Fitting an antibody to the ribonuclease P protein

How can one antibody satisfy a surface where exposed aromatic and aliphatic side chains lie among amides, hydroxyls and mostly positive charges? This site on the ribonuclease P protein component of Mesoplasma florum poses that problem, since covering its nonpolar groups means taking water from their polar neighbours. All structures and binding outcomes here are computed predictions, not measurements.

Target: MKNKKIIKKNFEFQEIISKQEFHRNSAFVIYYSKNDKGYFRYGISVGKKLGNAVTRNKIKRQIRMMIQDQIKILPEFSYDIVIIARNRMMQNSFDQNQKELNKLVVRFLK

Starting antibody Fv: VH: QVQLVQSGAEVKKPGASVKVSCKAFGYTFIDYTLHWVRQAPGQGLEWVGWILPHSGRTNYAQKFQGRVTMTRDTSISTAYMELSRLRSDDTAVYYCARLATPYTPDSIWGQGTMVTVSS VL: DIQMTQSPSSVSASVGDRVTIACRASESIDLFLNWYQQRPGKAPQLLIYAATSLYSGVPSRFSGSGSGTDFTLTINSLQPEDFATYYCQQDYTKNHTFGGGTKLEIK

Computed backbone of the complex, before any changes:
Amino acid sequence: MKNKKIIKKNFEFQEIISKQEFHRNSAFVIYYSKNDKGYFRYGISVGKKLGNAVTRNKIKRQIRMMIQDQIKILPEFSYDIVIIARNRMMQNSFDQNQKELNKLVVRFLK
Amino acid sequence: QVQLVQSGAEVKKPGASVKVSCKAFGYTFIDYTLHWVRQAPGQGLEWVGWILPHSGRTNYAQKFQGRVTMTRDTSISTAYMELSRLRSDDTAVYYCARLATPYTPDSIWGQGTMVTVSS
Amino acid sequence: DIQMTQSPSSVSASVGDRVTIACRASESIDLFLNWYQQRPGKAPQLLIYAATSLYSGVPSRFSGSGSGTDFTLTINSLQPEDFATYYCQQDYTKNHTFGGGTKLEIK
């Protein structure tokens, strides 16, 4: 079940991003697109400018932890999202970044 | 090595159509949006549109709506741009390119295809 | 569509000079702004993405600044190989609009 909620294919990222519908703040950009699956899916992008492979994988793990907490309040939400880390998130604590991510995610709630 | 290779120069009369090809090498063709950008002699860059090679979905600049058609053949990693009802002011170098975005902060350009429209 | 206005349209400068090139968007585009360099007879090449991020392999004398509607490309200590035309380009909307270009000529 967890795996079907994760977007992995690069062309799926491109489909979502090409719609140019997004919310953003200093820490994240979230591109989004409605889906017909009846559940929320997400992908995470961490650019090379944010660090080496070890650092980028750490950032991805942190963002997965943050989004897992938010998925609990979005079970019926039929959207695909791509979460893109911005440089400012590297200067924030985990809790600060979780607050920033939550500010964007709640915009998908009516 | 990653590259985009375009078809050769074309000379066309007003009212004709032209179809330019762009073949991708060294990367997964369906994973990246492909843009078409043109440049008239002595002029700046003008965005024509893009295609998503996986789905075939397109988006065109309003100026070219109704005259441009972008397609692709994923089996040979090749994109095409067809421009119809050519005018002399369509004379330009036509590039295919991957343009930078937040997800893909990289850019690759074809060598360009000169299209000359003259009577 | 978002209009991208570059100024100046051309500039002449000497090797070693500091040059600034402006780009203005008709609407706020946040940091969704890229800079390209085009040398004579060549296809464009990426310099800066996300307004301020230096693309890999680009010399550190290039820098980008700005956000929202007003952006600047700066070249510190101009070199002979920097003779080129520079374009800004927005990726905020589906239409990836370019500025009109700034031609940099070296005296």
């Amino acid at each position: 079940m967890k795996n079907k909620k994760i977007i992995k294919k690069n062309f799926e990222f491109q489909e979502i991003i090409s719609k140019q519908e997004f919310h953003r703040n200093s820490a994240f950009v979230i591109y989004y697109s409605k889906n017909d699956k009846g559940y929320f899916r997400y992908g995470i992008s961490v650019g090379k400018k944010l660090g080496n492979a070890v650092t980028r994988n750490k950032i991805k793990r942190q963002i997965r932890m943050m989004i897992q907490d938010q998925i609990k309040i979005l079970p019926e939400f039929s959207y695909d999202i791509v979460i893109i880390a911005r440089n400012r998130m590297m200067q924030n604590s985990f809790d600060q970044n979780q607050k920033e991510l939550n500010k964007l995610v709640v915009r998908f709630l009516k | 090595q990653v590259q985009l290779v375009q078809s050769g120069a074309e000379v066309k009369k007003p009212g004709a159509s032209v179809k330019v090809s762009c073949k991708a090498f060294g990367y997964t063709f369906i994973d990246y949006t492909l843009h078409w950008v043109r440049q008239a002699p002595g002029q700046g860059l003008e965005w024509v549109g893009w295609i998503l090679p996986h789905s075939g979905r397109t988006n065109y600049a309003q100026k070219f709506q109704g005259r441009v058609t972008m397609t692709r053949d994923t089996s040979i990693s090749t994109a095409y741009m067809e421009l119809s009802r050519l005018r002399s002011d369509d004379t330009a170098v036509y590039y295919c390119a991957r343009l930078a975005t937040p997800y893909t902060p990289d850019s690759i350009w074809g060598q360009g295809t000169m299209v000359t429209v003259s009577s | 569509d978002i209009q991208m206005t570059q100024s100046p349209s051309s500039v002449s400068a000497s090797v070693g000079d500091r040059v600034t090139i402006a780009c203005r968007a008709s609407e706020s585009i946040d940091l969704f702004l890229n800079w390209y360099q085009q040398r004579p007879g060549k296809a464009p090449q990426l310099l800066i993405y996300a307004a301020t991020s230096l693309y890999s392999g680009v010399p550190s004398r290039f820098s980008g600044s700005g956000s929202g509607t007003d952006f600047t490309l700066t070249i510190n200590s101009l070199q002979p190989e920097d003779f080129a035309t520079y374009y800004c380009q927005q990726d905020y909307t589906k239409n990836h609009t370019f500025g009109g270009g700034t031609k940099l000529e070296i005296k």

Numbering is sequential along each chain. The heavy-chain loops mainly face the target helix containing Asn10 to Ser18, while the light-chain loops cover target Gln20, Phe22 and their surroundings. Each step is judged against the incumbent, the best design so far.

Step 1. Would ordering heavy-chain L52R+Y103Q give me a better binder than I have now?

Result: No, it is predicted to be far worse. In the incumbent, Leu52 of CDR-H2 rests against target Glu15 and Ser18, while Tyr103 of CDR-H3 hydrogen-bonds to target Asn10 and lies against Phe13, Gln14, Ile17 and Ser45. The variant cannot be placed reliably on the target, and neither mutation can be blamed alone.

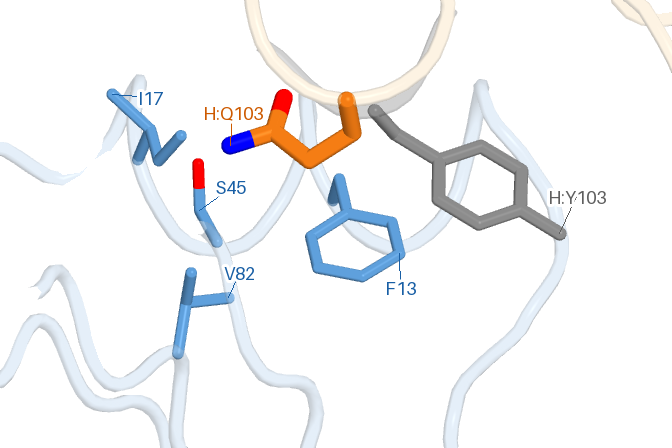
Heavy-chain Y103Q near target Phe13, Ile17 and Ser45, with the old binder laid onto the new pose, the old side chain gray, the new one orange and target residues blue. In every panel, a dashed line is a polar contact in that particular model; some don't hold up in repeat predictions, and the text doesn't count them.

Step 2. Does heavy-chain H54N+P102Y bind more tightly or more loosely than the incumbent?

Result: Neither; it is expected to bind about as well. In CDR-H2, Asn54 touches target Phe11 as histidine does. In CDR-H3, Tyr102 trades proline's contact with target Tyr31 for Ile84 and Arg86, hydrogen-bonding to the latter. Hydrogen bonds lost at target Ser18 and Gln20 may offset the gain.

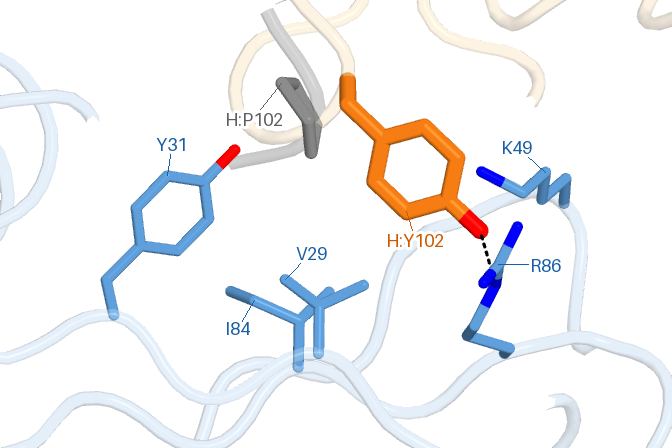
Heavy-chain P102Y near target Tyr31, Ile84 and Arg86.

Step 3. Would you keep heavy-chain H54Y or drop it?

Result: Drop it; predicted binding suffers. Either ring lies against target Phe11. Heavy-chain Leu52 gains contact with target Gln14, and light-chain Thr93 loses its backbone hydrogen bond to target Gln20, but these shifts do not clearly explain the decline.

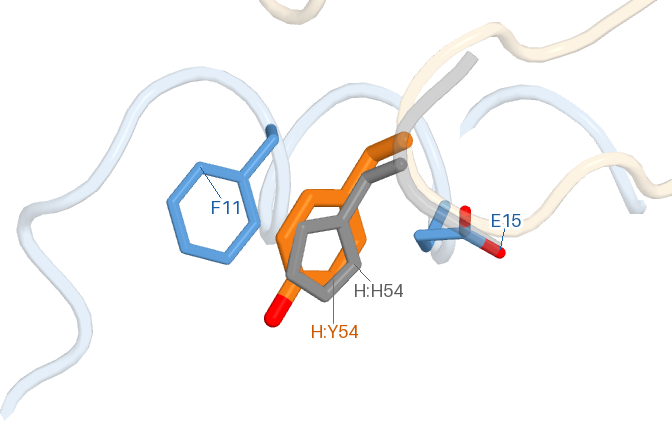
Heavy-chain H54Y beside target Phe11 and Glu15.

Step 4. How does heavy-chain Y103I alter recognition of the target?

Result: Modelled recognition improves, and this becomes the incumbent. Ile103 gives up tyrosine's contacts with target Asn10 and Gln14, keeps Phe13, Ile17 and Ser45, and adds Ile84. Target Gln14 now touches heavy-chain Leu52 and hydrogen-bonds to heavy-chain Thr104. A smaller side chain may fit this largely nonpolar pocket better and let its neighbours settle.

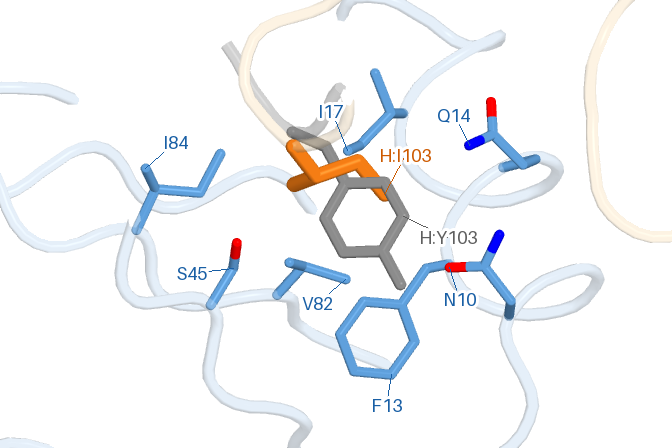
Heavy-chain Y103I among target Phe13, Ile17, Ser45 and Ile84.

Step 5. With heavy-chain Ile103 in place, is heavy-chain H54Y positive, negative or null for affinity?

Result: Null, most likely, as computed. Tyrosine again preserves the contact with target Phe11. Light-chain Tyr49 and Ser53 engage target Lys49, perhaps balancing the contacts that heavy-chain Ile30, Arg57 and Pro102 lose.

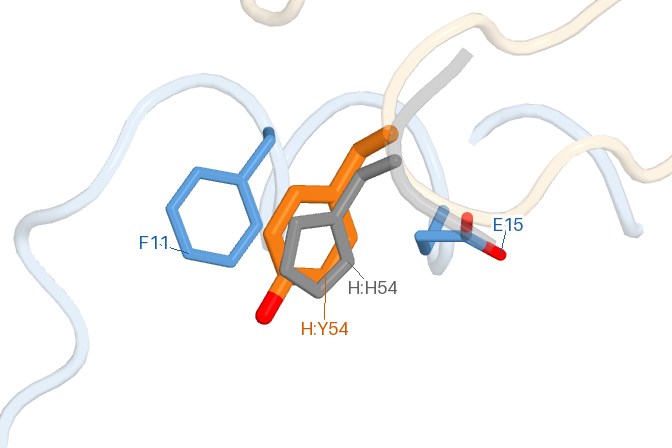
Heavy-chain H54Y with target Phe11 and Glu15.

Step 6. How does heavy-chain T104I affect the thermodynamic favourability of binding?

Result: It is predicted to go down. Thr104 in CDR-H3 hydrogen-bonds to target Gln14, whereas isoleucine, lacking a hydroxyl, only grazes it. Heavy-chain Ile103 also loses target Phe13, and light-chain Asp30 its salt bridge to target Arg24, suggesting that threonine helps seat the loop.

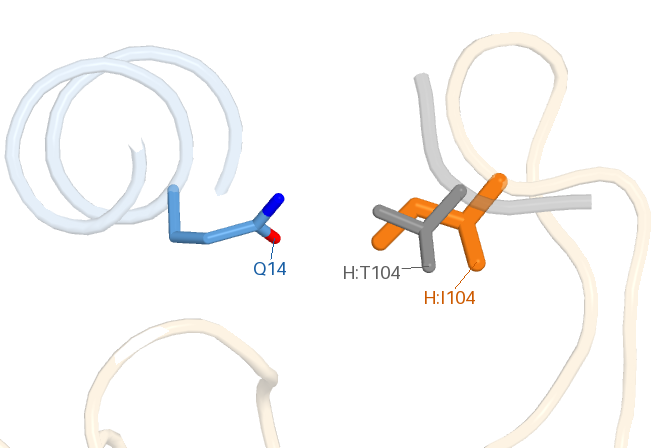
Heavy-chain T104I beside target Gln14.

Step 7. Would ordering light-chain T93S give me a better binder?

Result: No, the prediction is an equivalent one. Both residues make a backbone hydrogen bond from CDR-L3 to target Gln20, so threonine's extra methyl group appears dispensable.

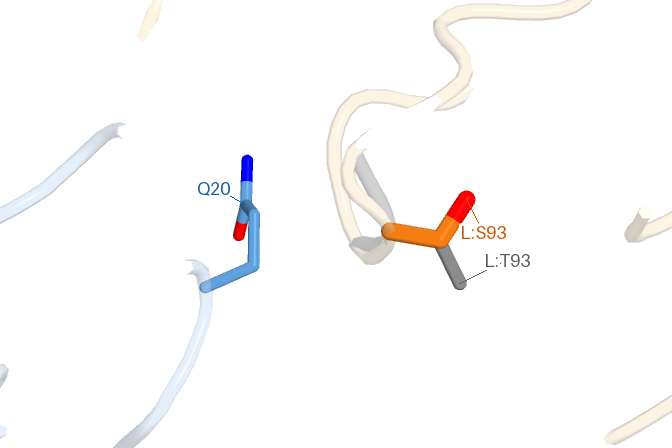
Light-chain T93S beside target Gln20.

Step 8. Could you tell me whether heavy-chain I103Y + light-chain L31A tightens or loosens binding?

Result: It loosens modelled binding. Tyr103 recovers target Asn10 and Gln14 but loses Ile84, and heavy-chain Leu52 and Thr104 let go of target Gln14. Position 31 in CDR-L1 only brushes target Arg86 with either side chain. Step 4 makes tyrosine the likelier cause, although alanine is not tested alone.

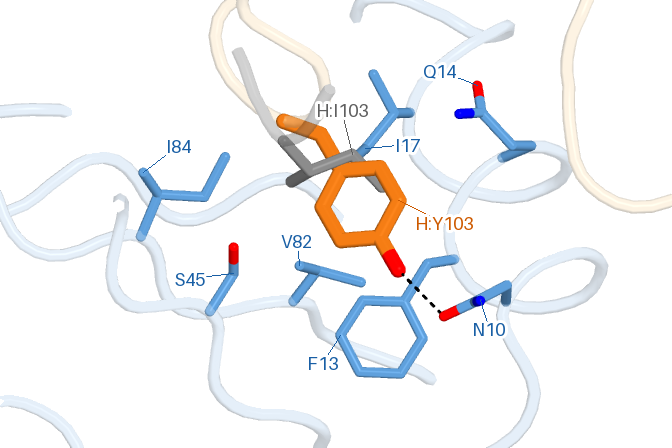
Heavy-chain I103Y among target Asn10, Phe13, Gln14 and Ile84.

Step 9. Should heavy-chain L52S be kept or dropped?

Result: Dropped; binding is expected to weaken. Leucine spans target Gln14, Glu15 and Ser18, while serine offers just a hydrogen bond to Glu15. Hydrogen bonds also rearrange in CDR-H1, where Thr33 loses target Gln14. The new polar contacts apparently cannot replace leucine's broad cover of the helix.

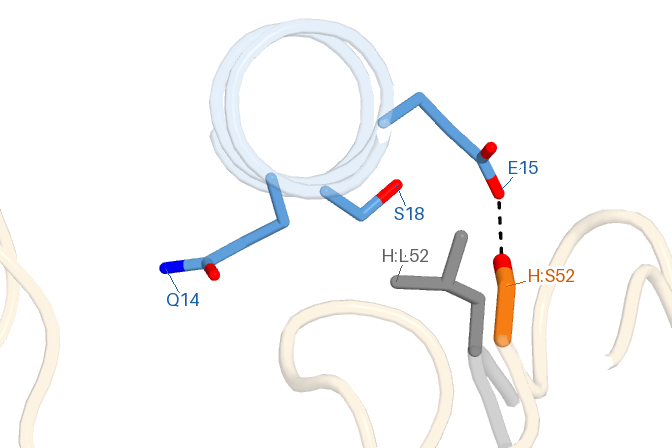
Heavy-chain L52S near target Gln14, Glu15 and Ser18.

Step 10. What does heavy-chain P102I do to recognition?

Result: Predicted recognition worsens. Isoleucine meets target Ile84 where proline meets Tyr31, and light-chain Asp30 loses its salt bridge to target Arg86, although other light-chain contacts form. The branched residue may shift the fit unfavourably; step 2 suggests that proline itself is not indispensable.

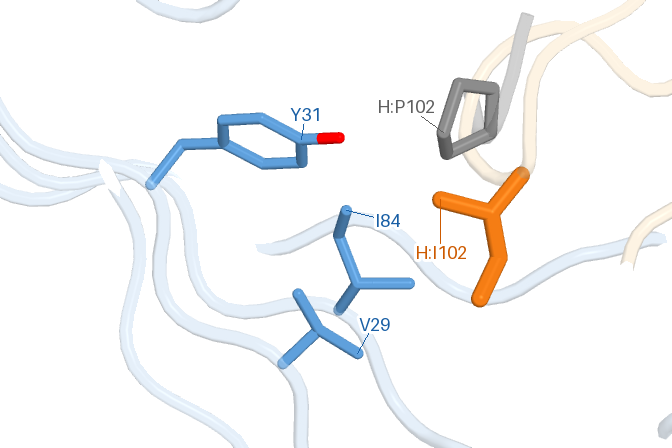
Heavy-chain P102I near target Val29, Tyr31 and Ile84.

Step 11. Would you rate heavy-chain R57K positive, negative or null for affinity?

Result: Most likely negative, by prediction. Arg57 in CDR-H2 forms a salt bridge with target Glu15 and hydrogen-bonds to its backbone and to target Ser18. Lysine loses these yet stays near the like charge of target Lys19. Arginine's forked guanidinium group seems to supply what charge alone cannot.

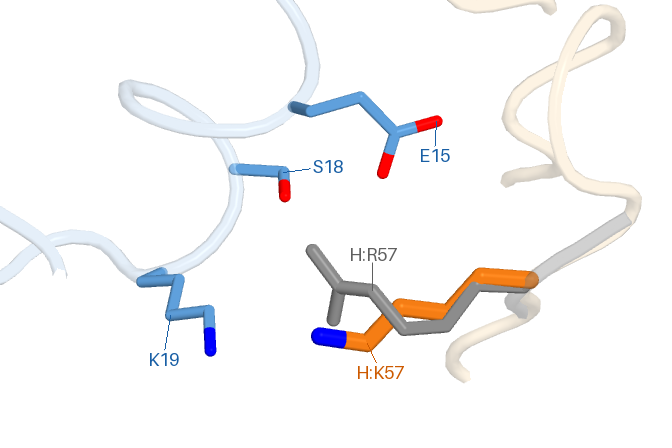
Heavy-chain R57K near target Glu15, Ser18 and Lys19.

Step 12. How is the favourability of binding affected by heavy-chain P102D?

Result: Computed favourability falls steeply. Proline rests on target Tyr31, but the variant yields no trustworthy arrangement to compare. One possible cost is removing water from a carboxylate at a position where proline, tyrosine and isoleucine all find nonpolar partners.

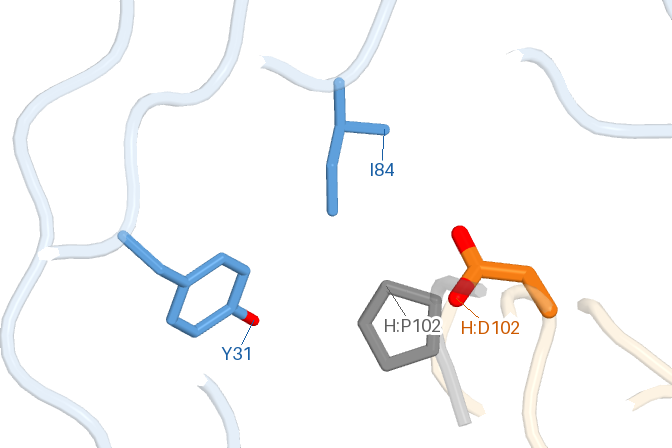
Heavy-chain P102D near target Tyr31 and Ile84.

Step 13. Would I get a better binder by ordering light-chain Y92A?

Result: No, a worse one is predicted. Tyr92 in CDR-L3 lies against target Phe22 and hydrogen-bonds to target Arg24. Alanine scarcely reaches target Gln20 and Phe22, so this strand probably needs a longer side chain to cover it.

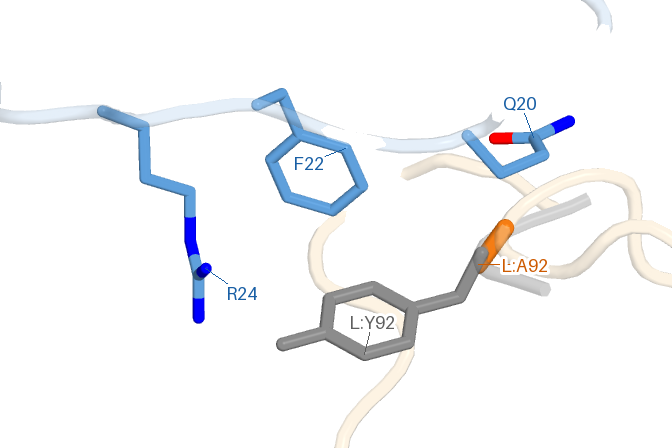
Light-chain Y92A near target Gln20, Phe22 and Arg24.

Step 14. Does heavy-chain L52S+I103Y hold the target more tightly or more loosely than the incumbent?

Result: Far more loosely, according to the prediction. The pair removes leucine from the target helix and isoleucine from the pocket by target Ile84, and no dependable complex emerges. Steps 4 and 9 disfavour each replacement separately, so their costs plausibly accumulate.

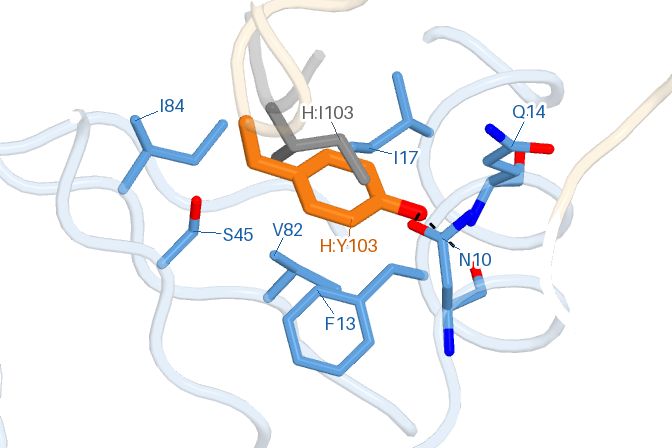
Heavy-chain I103Y among target Phe13, Ile17, Ser45 and Ile84.

Step 15. Would you keep or drop heavy-chain I103H?

Result: Keep it as the new incumbent; predicted binding improves slightly. Histidine retains contact with target Phe13, Ile17 and Ser45 and adds hydrogen bonds to Asn10 and Ser45. Target Ile84 now meets heavy-chain Pro102 instead. A compact polar ring seems to suit the pocket's polar groups, while the lost bond between heavy-chain Thr104 and target Gln14 may limit the gain.

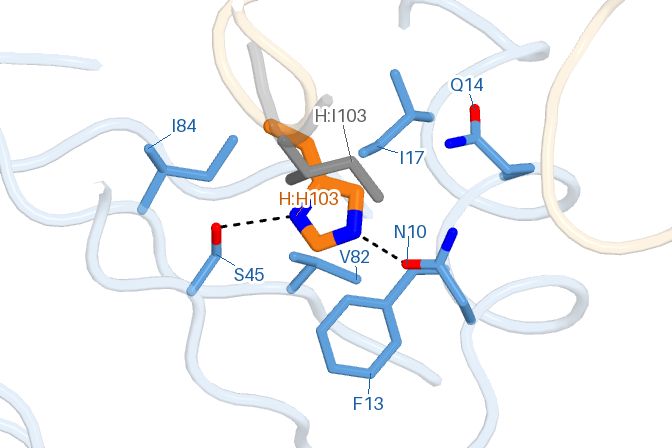
Heavy-chain I103H among target Asn10, Phe13, Ile17 and Ser45.

Step 16. How does heavy-chain H54Y+P105E change the way the binder recognises the target?

Result: Modelled recognition improves, and both mutations carry forward. Pro105 in CDR-H3 has no lasting target contact, whereas glutamate touches target Gly47, hydrogen-bonds to the Lys48 backbone and forms a salt bridge with Lys49. Tyr54 keeps histidine's contact with target Phe11, and heavy-chain Asp31, Ser55 and Thr104 gain hydrogen bonds to the helix. The charge pair is a plausible explanation, since H54Y alone brings no benefit in earlier designs, but no variant isolates P105E.

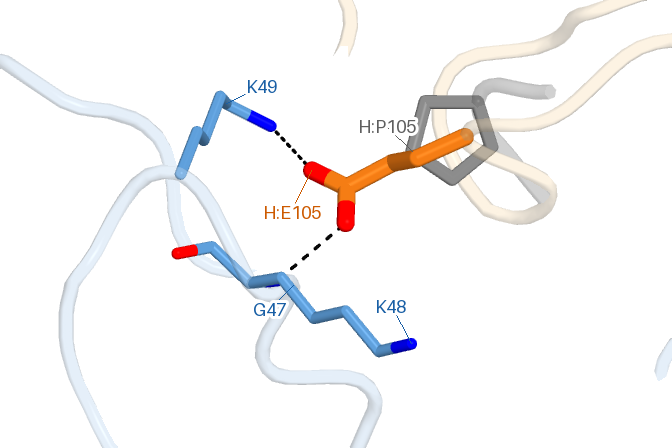
Heavy-chain P105E near target Gly47, Lys48 and Lys49.

The best design overall carries heavy-chain H54Y+Y103H+P105E and is predicted to bind far better than the start, with a confidently modelled interface.

Final sequence: VH: QVQLVQSGAEVKKPGASVKVSCKAFGYTFIDYTLHWVRQAPGQGLEWVGWILPYSGRTNYAQKFQGRVTMTRDTSISTAYMELSRLRSDDTAVYYCARLATPHTEDSIWGQGTMVTVSS VL: DIQMTQSPSSVSASVGDRVTIACRASESIDLFLNWYQQRPGKAPQLLIYAATSLYSGVPSRFSGSGSGTDFTLTINSLQPEDFATYYCQQDYTKNHTFGGGTKLEIK

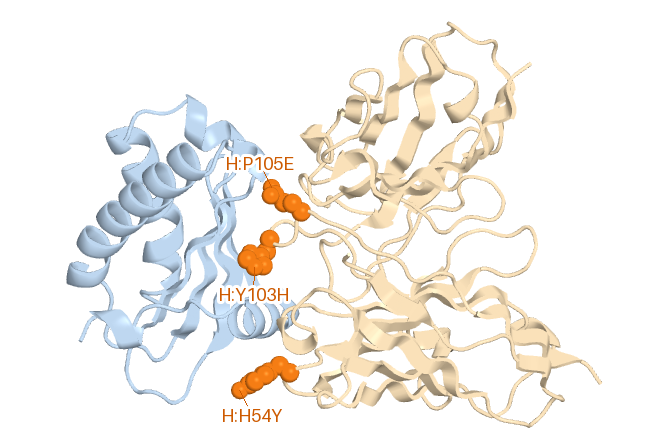
The whole final complex, with the target pale blue, the binder pale orange and side chains that differ from the start as orange spheres.

What does this target want from a binder? The predictions favour a side chain smaller than tyrosine at heavy-chain 103 that still covers target Phe13 and Ile17: isoleucine or, slightly better, histidine. Along the helix they favour heavy-chain Leu52 for nonpolar cover, Arg57 for target Glu15 and Ser18, and Thr104 for target Gln14. They also favour aromatic light-chain Tyr92 over target Phe22 and, at least alongside heavy-chain Tyr54, an acidic heavy-chain Glu105 facing target Lys49.

Light-chain 93 tolerates serine, and the effect of changing heavy-chain 54 depends on its company. The predictions argue against serine at heavy-chain 52, lysine at 57, isoleucine at 102 or 104, and especially aspartate at 102, as well as against trimming light-chain Tyr92 to alanine.